Researcher: The target is a bacterial DUF5655 domain-containing protein: MPTASNKMIGDFSGKPASAAMYTAIESYVMSLGAVTKHLTAQVSFSVNRKFLWVWAYEKTADGTLFLNVRLDRSMEDPHFHRVDQVSANRWNHHVVVKTMEAAESGWLRDLIRAGHEFAAQ

The starting nanobody, numbered sequentially along its chain, is: QVQLVESGGGLVQAGGSLRLSCAASGIIFNIFNMAWYRQDPGKQRALVARIYYFDITEYDDSVKGRFTISRDNAKNTVHLQMNSLKPEDTAVYYCNANDFDDDDEYWGQGTQVTVSS

Modelled complex:
């Protein structure tokens, strides 16, 4: 578990299922190459720009993770919890992950890869 | 230009109530997490309450059940309803807007809350 900030440490404390899901996601993200991890209020990942954020709230039950994947386009998919335009050419795509199967899913991996491609531009 | 303007502070007797308000401009309010922090002299600012832009809330343990944070996205405002006030709640309260995704953070000027015993 990363030790970057008190908030992030507290958010994962006592949440072994969330931590395992995070580890699976981190492993995949880092395998894509040229990725930098940032440990601030959220865990985030960048190439030339940030494209993935992963967190839990202190009050969230174990086994739930929140993700944001940023792209330069909006996507429509029933898996998204919420999609928000955050600037003229940037959209946040929020996903709530509640199972290890979802954390390792091809769908999530394809989304993260799209974020990585956006970030590499 | 980003501005966060607090109002509603003042002097109140213990057991009383205050409602703090913060009006935001110059940001895309709907995507910012809004919070209230307090500062005691010589100390770092401490979180009192936060409302995420998905409407999930967090509270410091000392204020749970007494304080309620809320937001009005149509008016670009965040509020802190402070009930059952105690002398220990005396502090300067700051409005905070944070886009954790981009590490954009803004602060208001602060409003004094004083609770007399």
């Amino acid at each position: 578990m990363p030790t970057a900030s008190n908030k992030m440490i507290g958010d994962f404390s006592g949440k072994p299922a969330s931590a395992a899901m995070y580890t699976a996601i981190e492993s995949y993200v880092m395998s894509l190459g040229a990725v930098t991890k940032h440990l601030t209020a959220q865990v985030s990942f960048s190439v030339n720009r940030k494209f993935l954020w992963v967190w839990a709230y202190e009050k969230t039950a174990d086994g739930t993770l929140f993700l944001n994947v940023r792209l330069d386009r909006s996507m429509e998919d029933p898996h998204f919890h919420r999609v928000d335009q955050v600037s003229a050419n940037r959209w946040n795509h929020h996903v709530v992950v509640k199972t290890m199967e979802a954390a390792e899913s091809g769908w999530l991996r394809d989304l993260i890869r799209a974020g990585h491609e956006f970030a590499a531009q | 230009q980003v501005q966060l303007v607090e109002s509603g502070g003042g002097l109140v007797q213990a057991g009383g109530s205050l409602r703090l308000s913060c009006a935001a401009s110059g940001i895309i309010f709907n995507i910012f997490n809004m919070a209230w922090y307090r500062q005691d002299p010589g100390k770092q600012r401490a979180l009192v309450a936060r409302i995420y832009y998905f409407d999930i809330t967090e509270y410091d343990d000392s204020v749970k059940g007494r304080f309620t944070i809320s937001r009005d996205n149509a008016k670009n405002t965040v509020h802190l309803q402070m009930n059952s006030l105690k002398p220990e709640d005396t502090a300067v309260y700051y409005c905070n807007a944070n886009d954790f995704d981009d590490d954009d953070e803004y602060w208001g000027q602060g409003t004094q809350v004083t609770v007399s015993s």

Modeller: Every structure and every effect on binding described here comes from computation, not experiment.

Researcher: Would F100I, in the binder's CDR3, disrupt binding to the target?

Modeller: Yes, binding is predicted to suffer. F100 rests against the target's loop residues A41 and Q42, and with isoleucine the binder has no reliable placement. A smaller, branched side chain may not replace the ring's broad surface. The starting design stays.

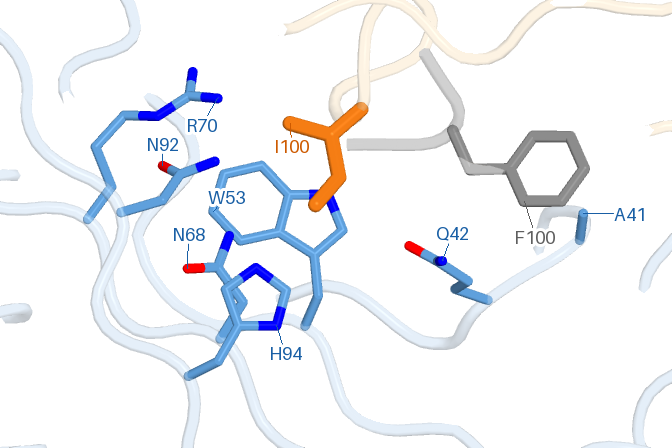
F100I near target A41, Q42 and W53, with the old side chain gray, the new one orange and target residues blue. The close-ups each come from a single predicted structure, whose polar contacts are dashed; the text follows the consensus of the predictions, so the two can differ.

Researcher: Does D103W, also in CDR3, weaken binding?

Modeller: Yes, the prediction says it does. D103 forms a salt bridge with the target's K50. Tryptophan removes the charge and adds bulk, which probably explains why the docking becomes uncertain. D103 is kept.

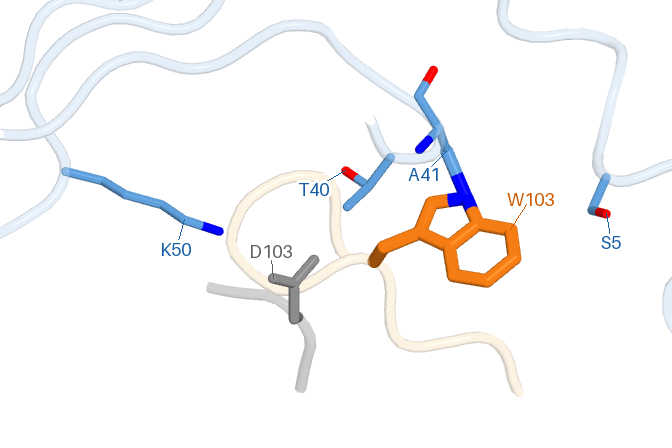
D103W beside target T40, A41 and K50.

Researcher: Say whether I31L, in CDR1, hurts or helps binding.

Modeller: It is predicted to hurt. I31 lies against V86 on a target strand, and the mutant finds no convincing position. Leucine is just as hydrophobic, so its different branching may matter. The swap is dropped.

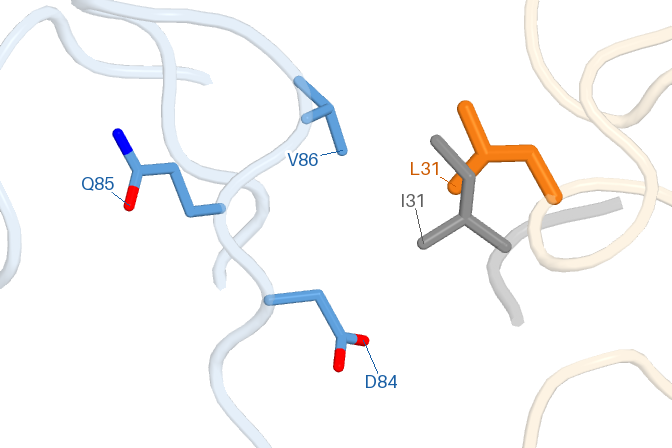
I31L beside target D84, Q85 and V86.

Researcher: Would Y52N, in CDR2, disrupt binding?

Modeller: Yes, the modelled binding is worse. Y52 leans on the target's Y57, and a short, polar asparagine is unlikely to reproduce that contact between rings. The complex becomes poorly defined, so Y52 stays.

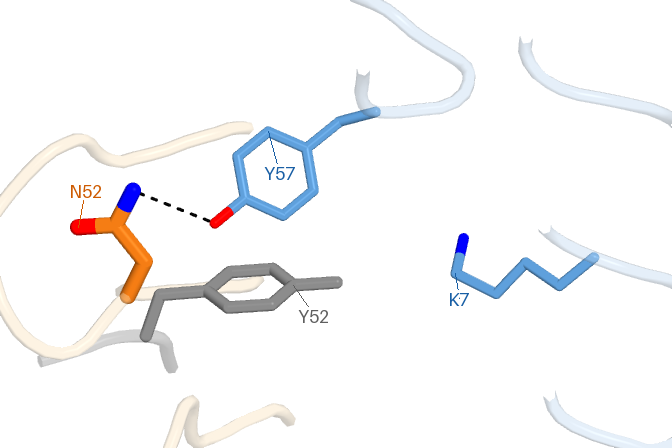
Y52N near target K7 and Y57.

Researcher: Does combining I56E and E58D in CDR2 with F100W weaken binding?

Modeller: Yes, predicted binding falls. Beforehand, the binder's I56 touches target Y57, its E58 grazes target K7, Y57 and E58, and its F100 meets A41 and Q42. The mutant has no dependable docking. A charge in place of the hydrophobic I56 could be costly, but no single swap can be blamed. None is kept.

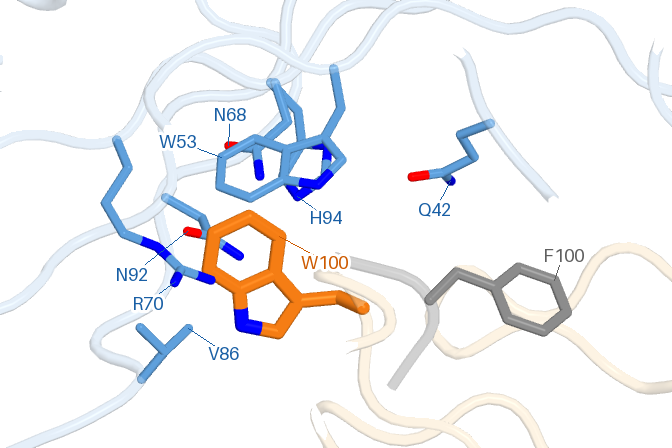
F100W near target Q42, W53 and H94, with the mutant laid onto the earlier design's pose.

Researcher: Say whether I28N, in CDR1, hurts or helps.

Modeller: Neither, as far as the prediction shows. I28 only brushes target V86, and asparagine makes no lasting contact, so there seems little to lose. Elsewhere contacts trade places: the salt bridge to target R70, for example, passes from the binder's D102 to D101. The starting design remains the best so far.

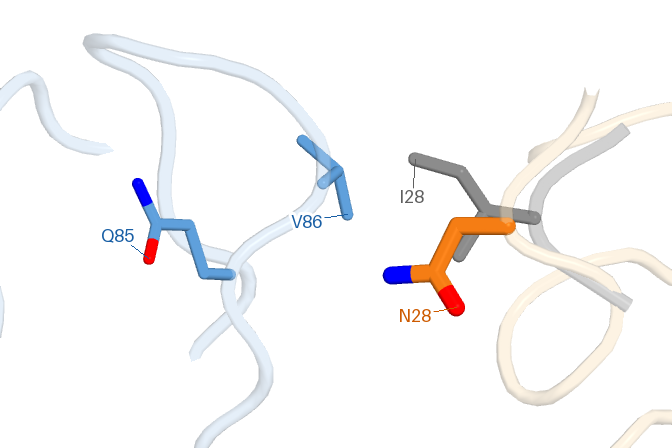
I28N near target Q85 and V86.

Researcher: Would I28Y, Y52L and E58N together disrupt binding?

Modeller: Yes, binding is expected to weaken. The binder's I28 and E58 make only glancing contacts, while Y52 sits against target Y57, and the mutant cannot be placed with confidence. Losing the Y52 ring is a plausible cause, given Y52N, but the effects cannot be separated. All are discarded.

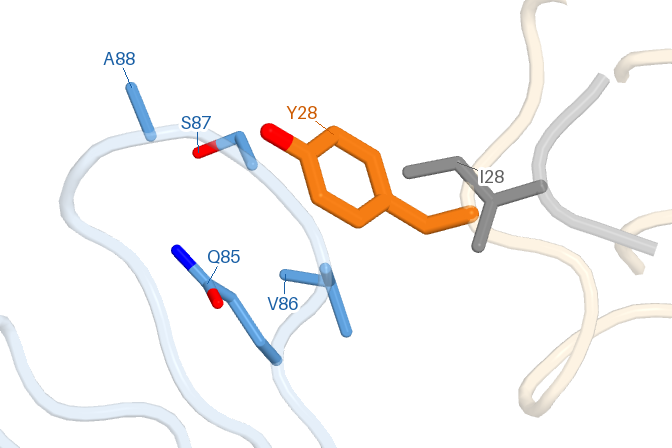
I28Y beside target Q85, V86, S87 and A88.

Researcher: Does I28F weaken binding?

Modeller: No, it is predicted to strengthen it. Where isoleucine just reaches target V86, phenylalanine spreads across Q85, V86 and S87, and that extra buried surface probably helps. The binder also shifts: its Y52 and F100 reach target M8, its F54 reaches F66, and F100 leaves Q42. This mutant becomes the best design so far.

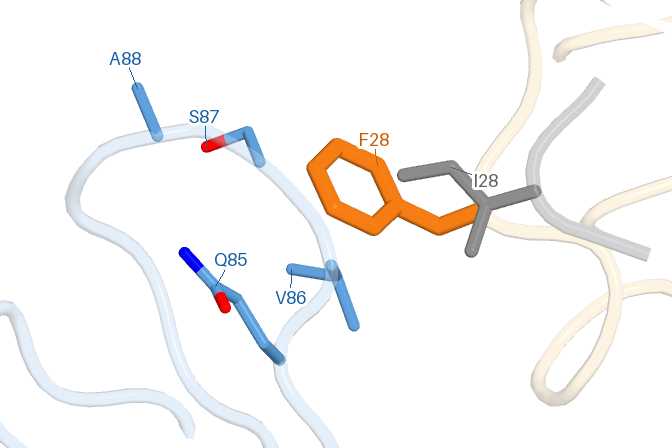
I28F beside target Q85, V86, S87 and A88.

Researcher: Say whether the set Y52D, F54L and Y59I hurts or helps.

Modeller: It hurts badly in the prediction. The binder's Y52 contacts target M8 and Y57, its F54 contacts F66, H81 and H94, and its Y59 has no regular partner. No trustworthy complex emerges. Removing two contacting rings from CDR2 may be too much, though neither is tested alone here. The I28F design stays.

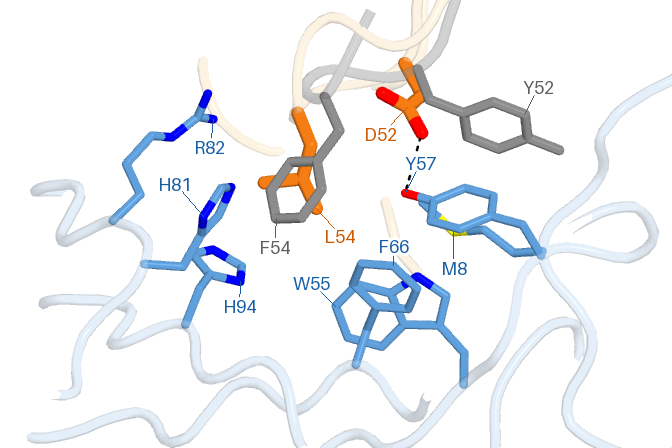
F54L and Y52D among target M8, Y57, F66, H81 and H94.

Researcher: Would Y52R alone disrupt binding?

Modeller: Yes, severely, according to the model. The binder loses its defined placement. Arginine is long, but its flexible, charged side chain is probably a poor substitute for tyrosine against target M8 and Y57. Y52 is retained.

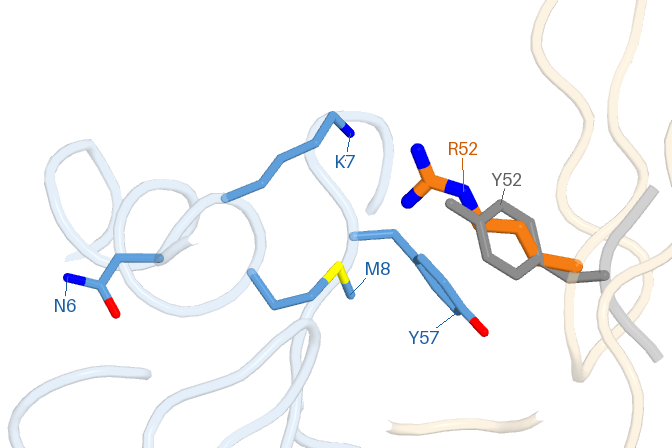
Y52R near target K7, M8 and Y57.

Researcher: Do F29S in CDR1 and F100W and E105D in CDR3 together weaken binding?

Modeller: No, predicted binding improves. The binder's F100 touches target M8, whereas W100 nestles among W53, W55, N68 and H94 and makes a backbone hydrogen bond to W53. Position 29 goes from no stable contact to skimming Q85 and V86, and position 105 stays unengaged. As the binder moves, its N30 gains a hydrogen bond to target R70 and its I31 leaves D84 and V86.

The large ring looks well suited to that aromatic patch, but it is not isolated, and F100W also appears in an earlier losing combination. All three swaps join the best design so far.

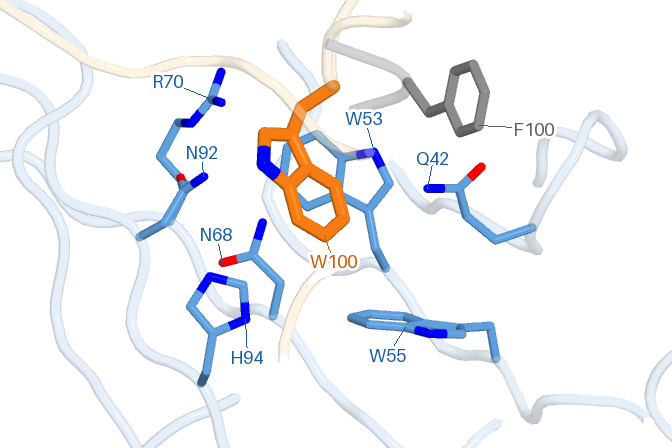
F100W among target W53, W55, N68 and H94.

Researcher: Say whether F54N, in CDR2, hurts or helps.

Modeller: It helps, with a large predicted gain. F54 contacts target W55, F66, H81, H94 and V96, and asparagine exchanges all that for a hydrogen bond to Y57. The binder resettles: its Y53 reaches target W55, F32 reaches A41, and S29 hydrogen-bonds to the backbone of V86, while F28 leaves Q85, V86 and S87. The ring, despite its contacts, may have obstructed a better overall fit. F54N is carried forward.

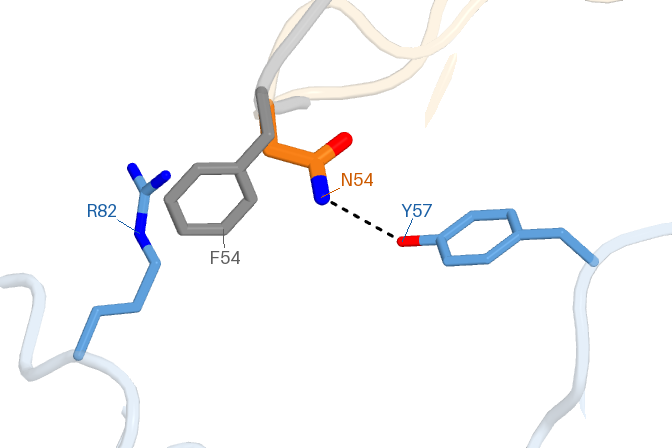
F54N near target Y57 and R82, with the old binder laid onto the new pose.

Researcher: Would N33S, in CDR1, disrupt binding?

Modeller: Yes, the computed loss is large. N33 only grazes target A41, and serine has no persistent contact. The binder shifts, taking its F32 off A41 and onto M8. So light a contact does not explain the loss, though N33 may support the loop's position. It stays.

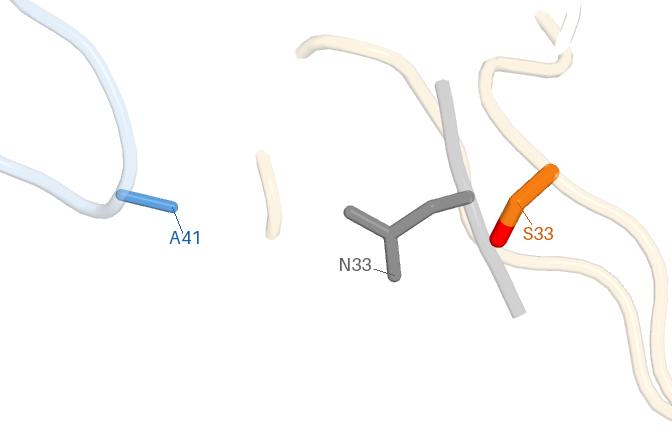
N33S near target A41.

Researcher: Does Y52W weaken binding?

Modeller: Yes, sharply, in the prediction. Tryptophan contacts target M8 instead of Y57, and the binder's F32 loses A41. Aromatic character alone seems insufficient, and tyrosine's size and shape may be what suits Y57. The swap is rejected.

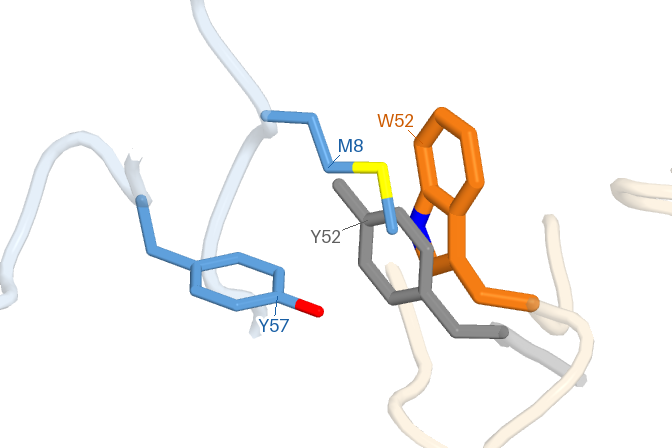
Y52W near target M8 and Y57.

Researcher: Say whether N98V, in CDR3, hurts or helps.

Modeller: Neither; predicted binding is about the same. N98 brushes target A41 and Q42, and valine brushes only A41. This marginal position appears to accept either a polar or a hydrophobic side chain of this size. The best design so far keeps N98.

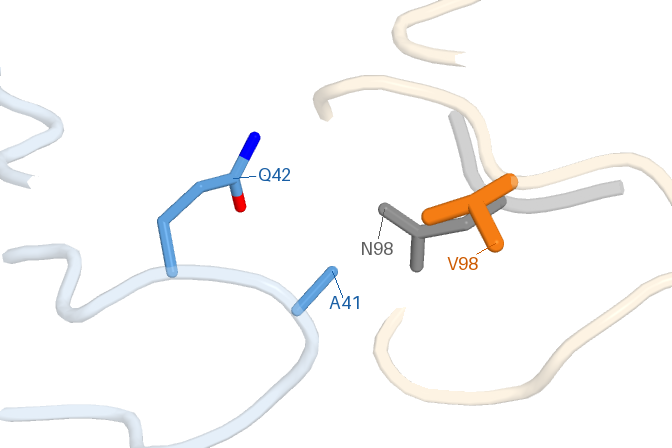
N98V near target A41 and Q42.

Researcher: Would Y53T, in CDR2, disrupt binding?

Modeller: Yes, the predicted damage is large. Y53 lies against target W55, R82 and H94 and hydrogen-bonds to H94. Threonine offers only a hydrogen bond to R82, probably being too short to span these strand residues. The binder's S29 also loses its bond to target V86, and F32 loses A41. Y53 stays.

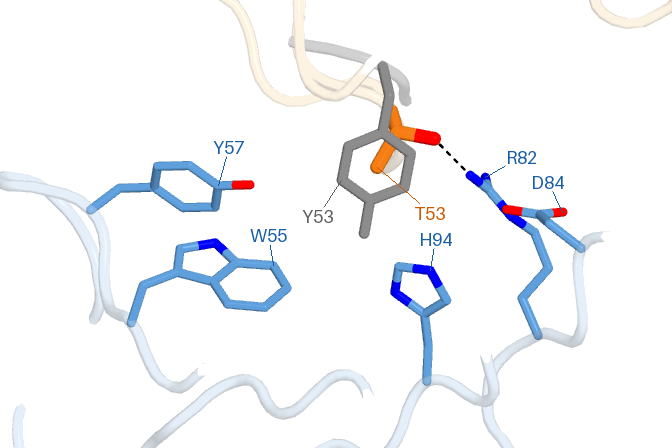
Y53T among target W55, R82 and H94.

Researcher: Does F32L, in CDR1, weaken binding?

Modeller: Yes, it is expected to. F32 bridges target A41, Q42 and W55, while leucine holds only Q42. The ring's reach seems necessary to join that loop to the neighbouring tryptophan, so F32 is kept.

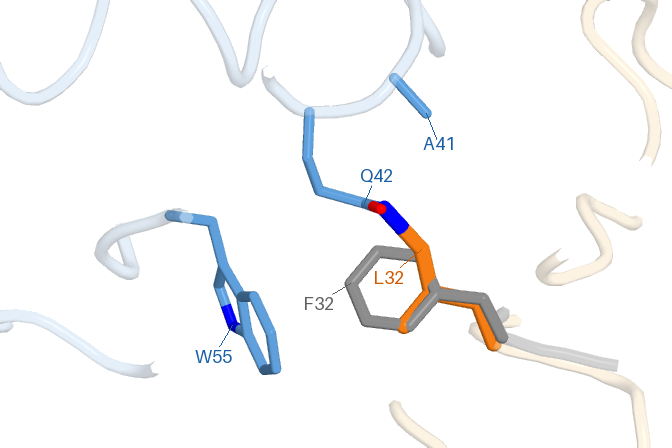
F32L beside target A41, Q42 and W55.

Researcher: Which design is best overall?

Modeller: The one carrying I28F, F29S, F54N, F100W and E105D. It has a confidently modelled interface and is predicted to bind far better than the start: QVQLVESGGGLVQAGGSLRLSCAASGIFSNIFNMAWYRQDPGKQRALVARIYYNDITEYDDSVKGRFTISRDNAKNTVHLQMNSLKPEDTAVYYCNANDWDDDDDYWGQGTQVTVSS

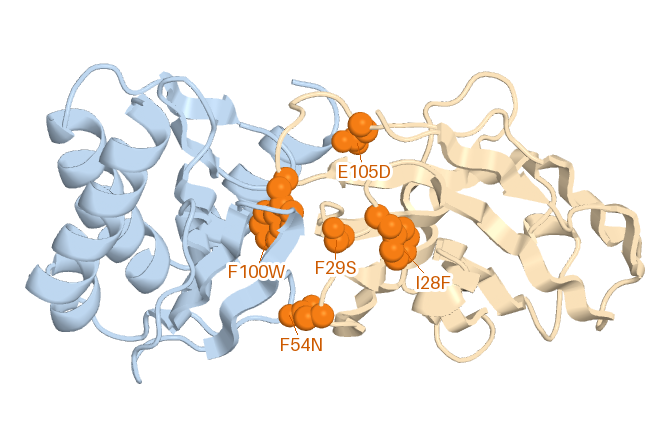
The final complex, with the target pale blue, the binder pale orange and side chains that differ from the start as orange spheres.

Researcher: What does this target want from a binder?

Modeller: The predictions favor aromatic side chains across its strand face and adjoining loops. The binder's Y53 covers target W55, R82 and H94, F32 links A41 and Q42 to W55, and Y52 meets Y57 alongside I56. W100 sits among target W53, W55, N68 and H94, though its benefit is seen only in combination.

Around these, they favor small polar and acidic residues: binder N54 hydrogen-bonding to target Y57, S29 to the V86 backbone and N30 to R70, with D101 and D103 forming salt bridges to R70 and K50. Of these, only positions 54 and 103 are swapped alone. F28 helps in an earlier arrangement but later loses the contacts it first gained.

The predictions argue against shrinking the binder's rings at 32 and 53, replacing Y52 even with tryptophan, putting tryptophan in place of D103, or trimming N33 to serine. They also caution against keeping a side chain just because it touches many target residues: at position 54, a small polar residue is predicted to do far better than a well-packed ring.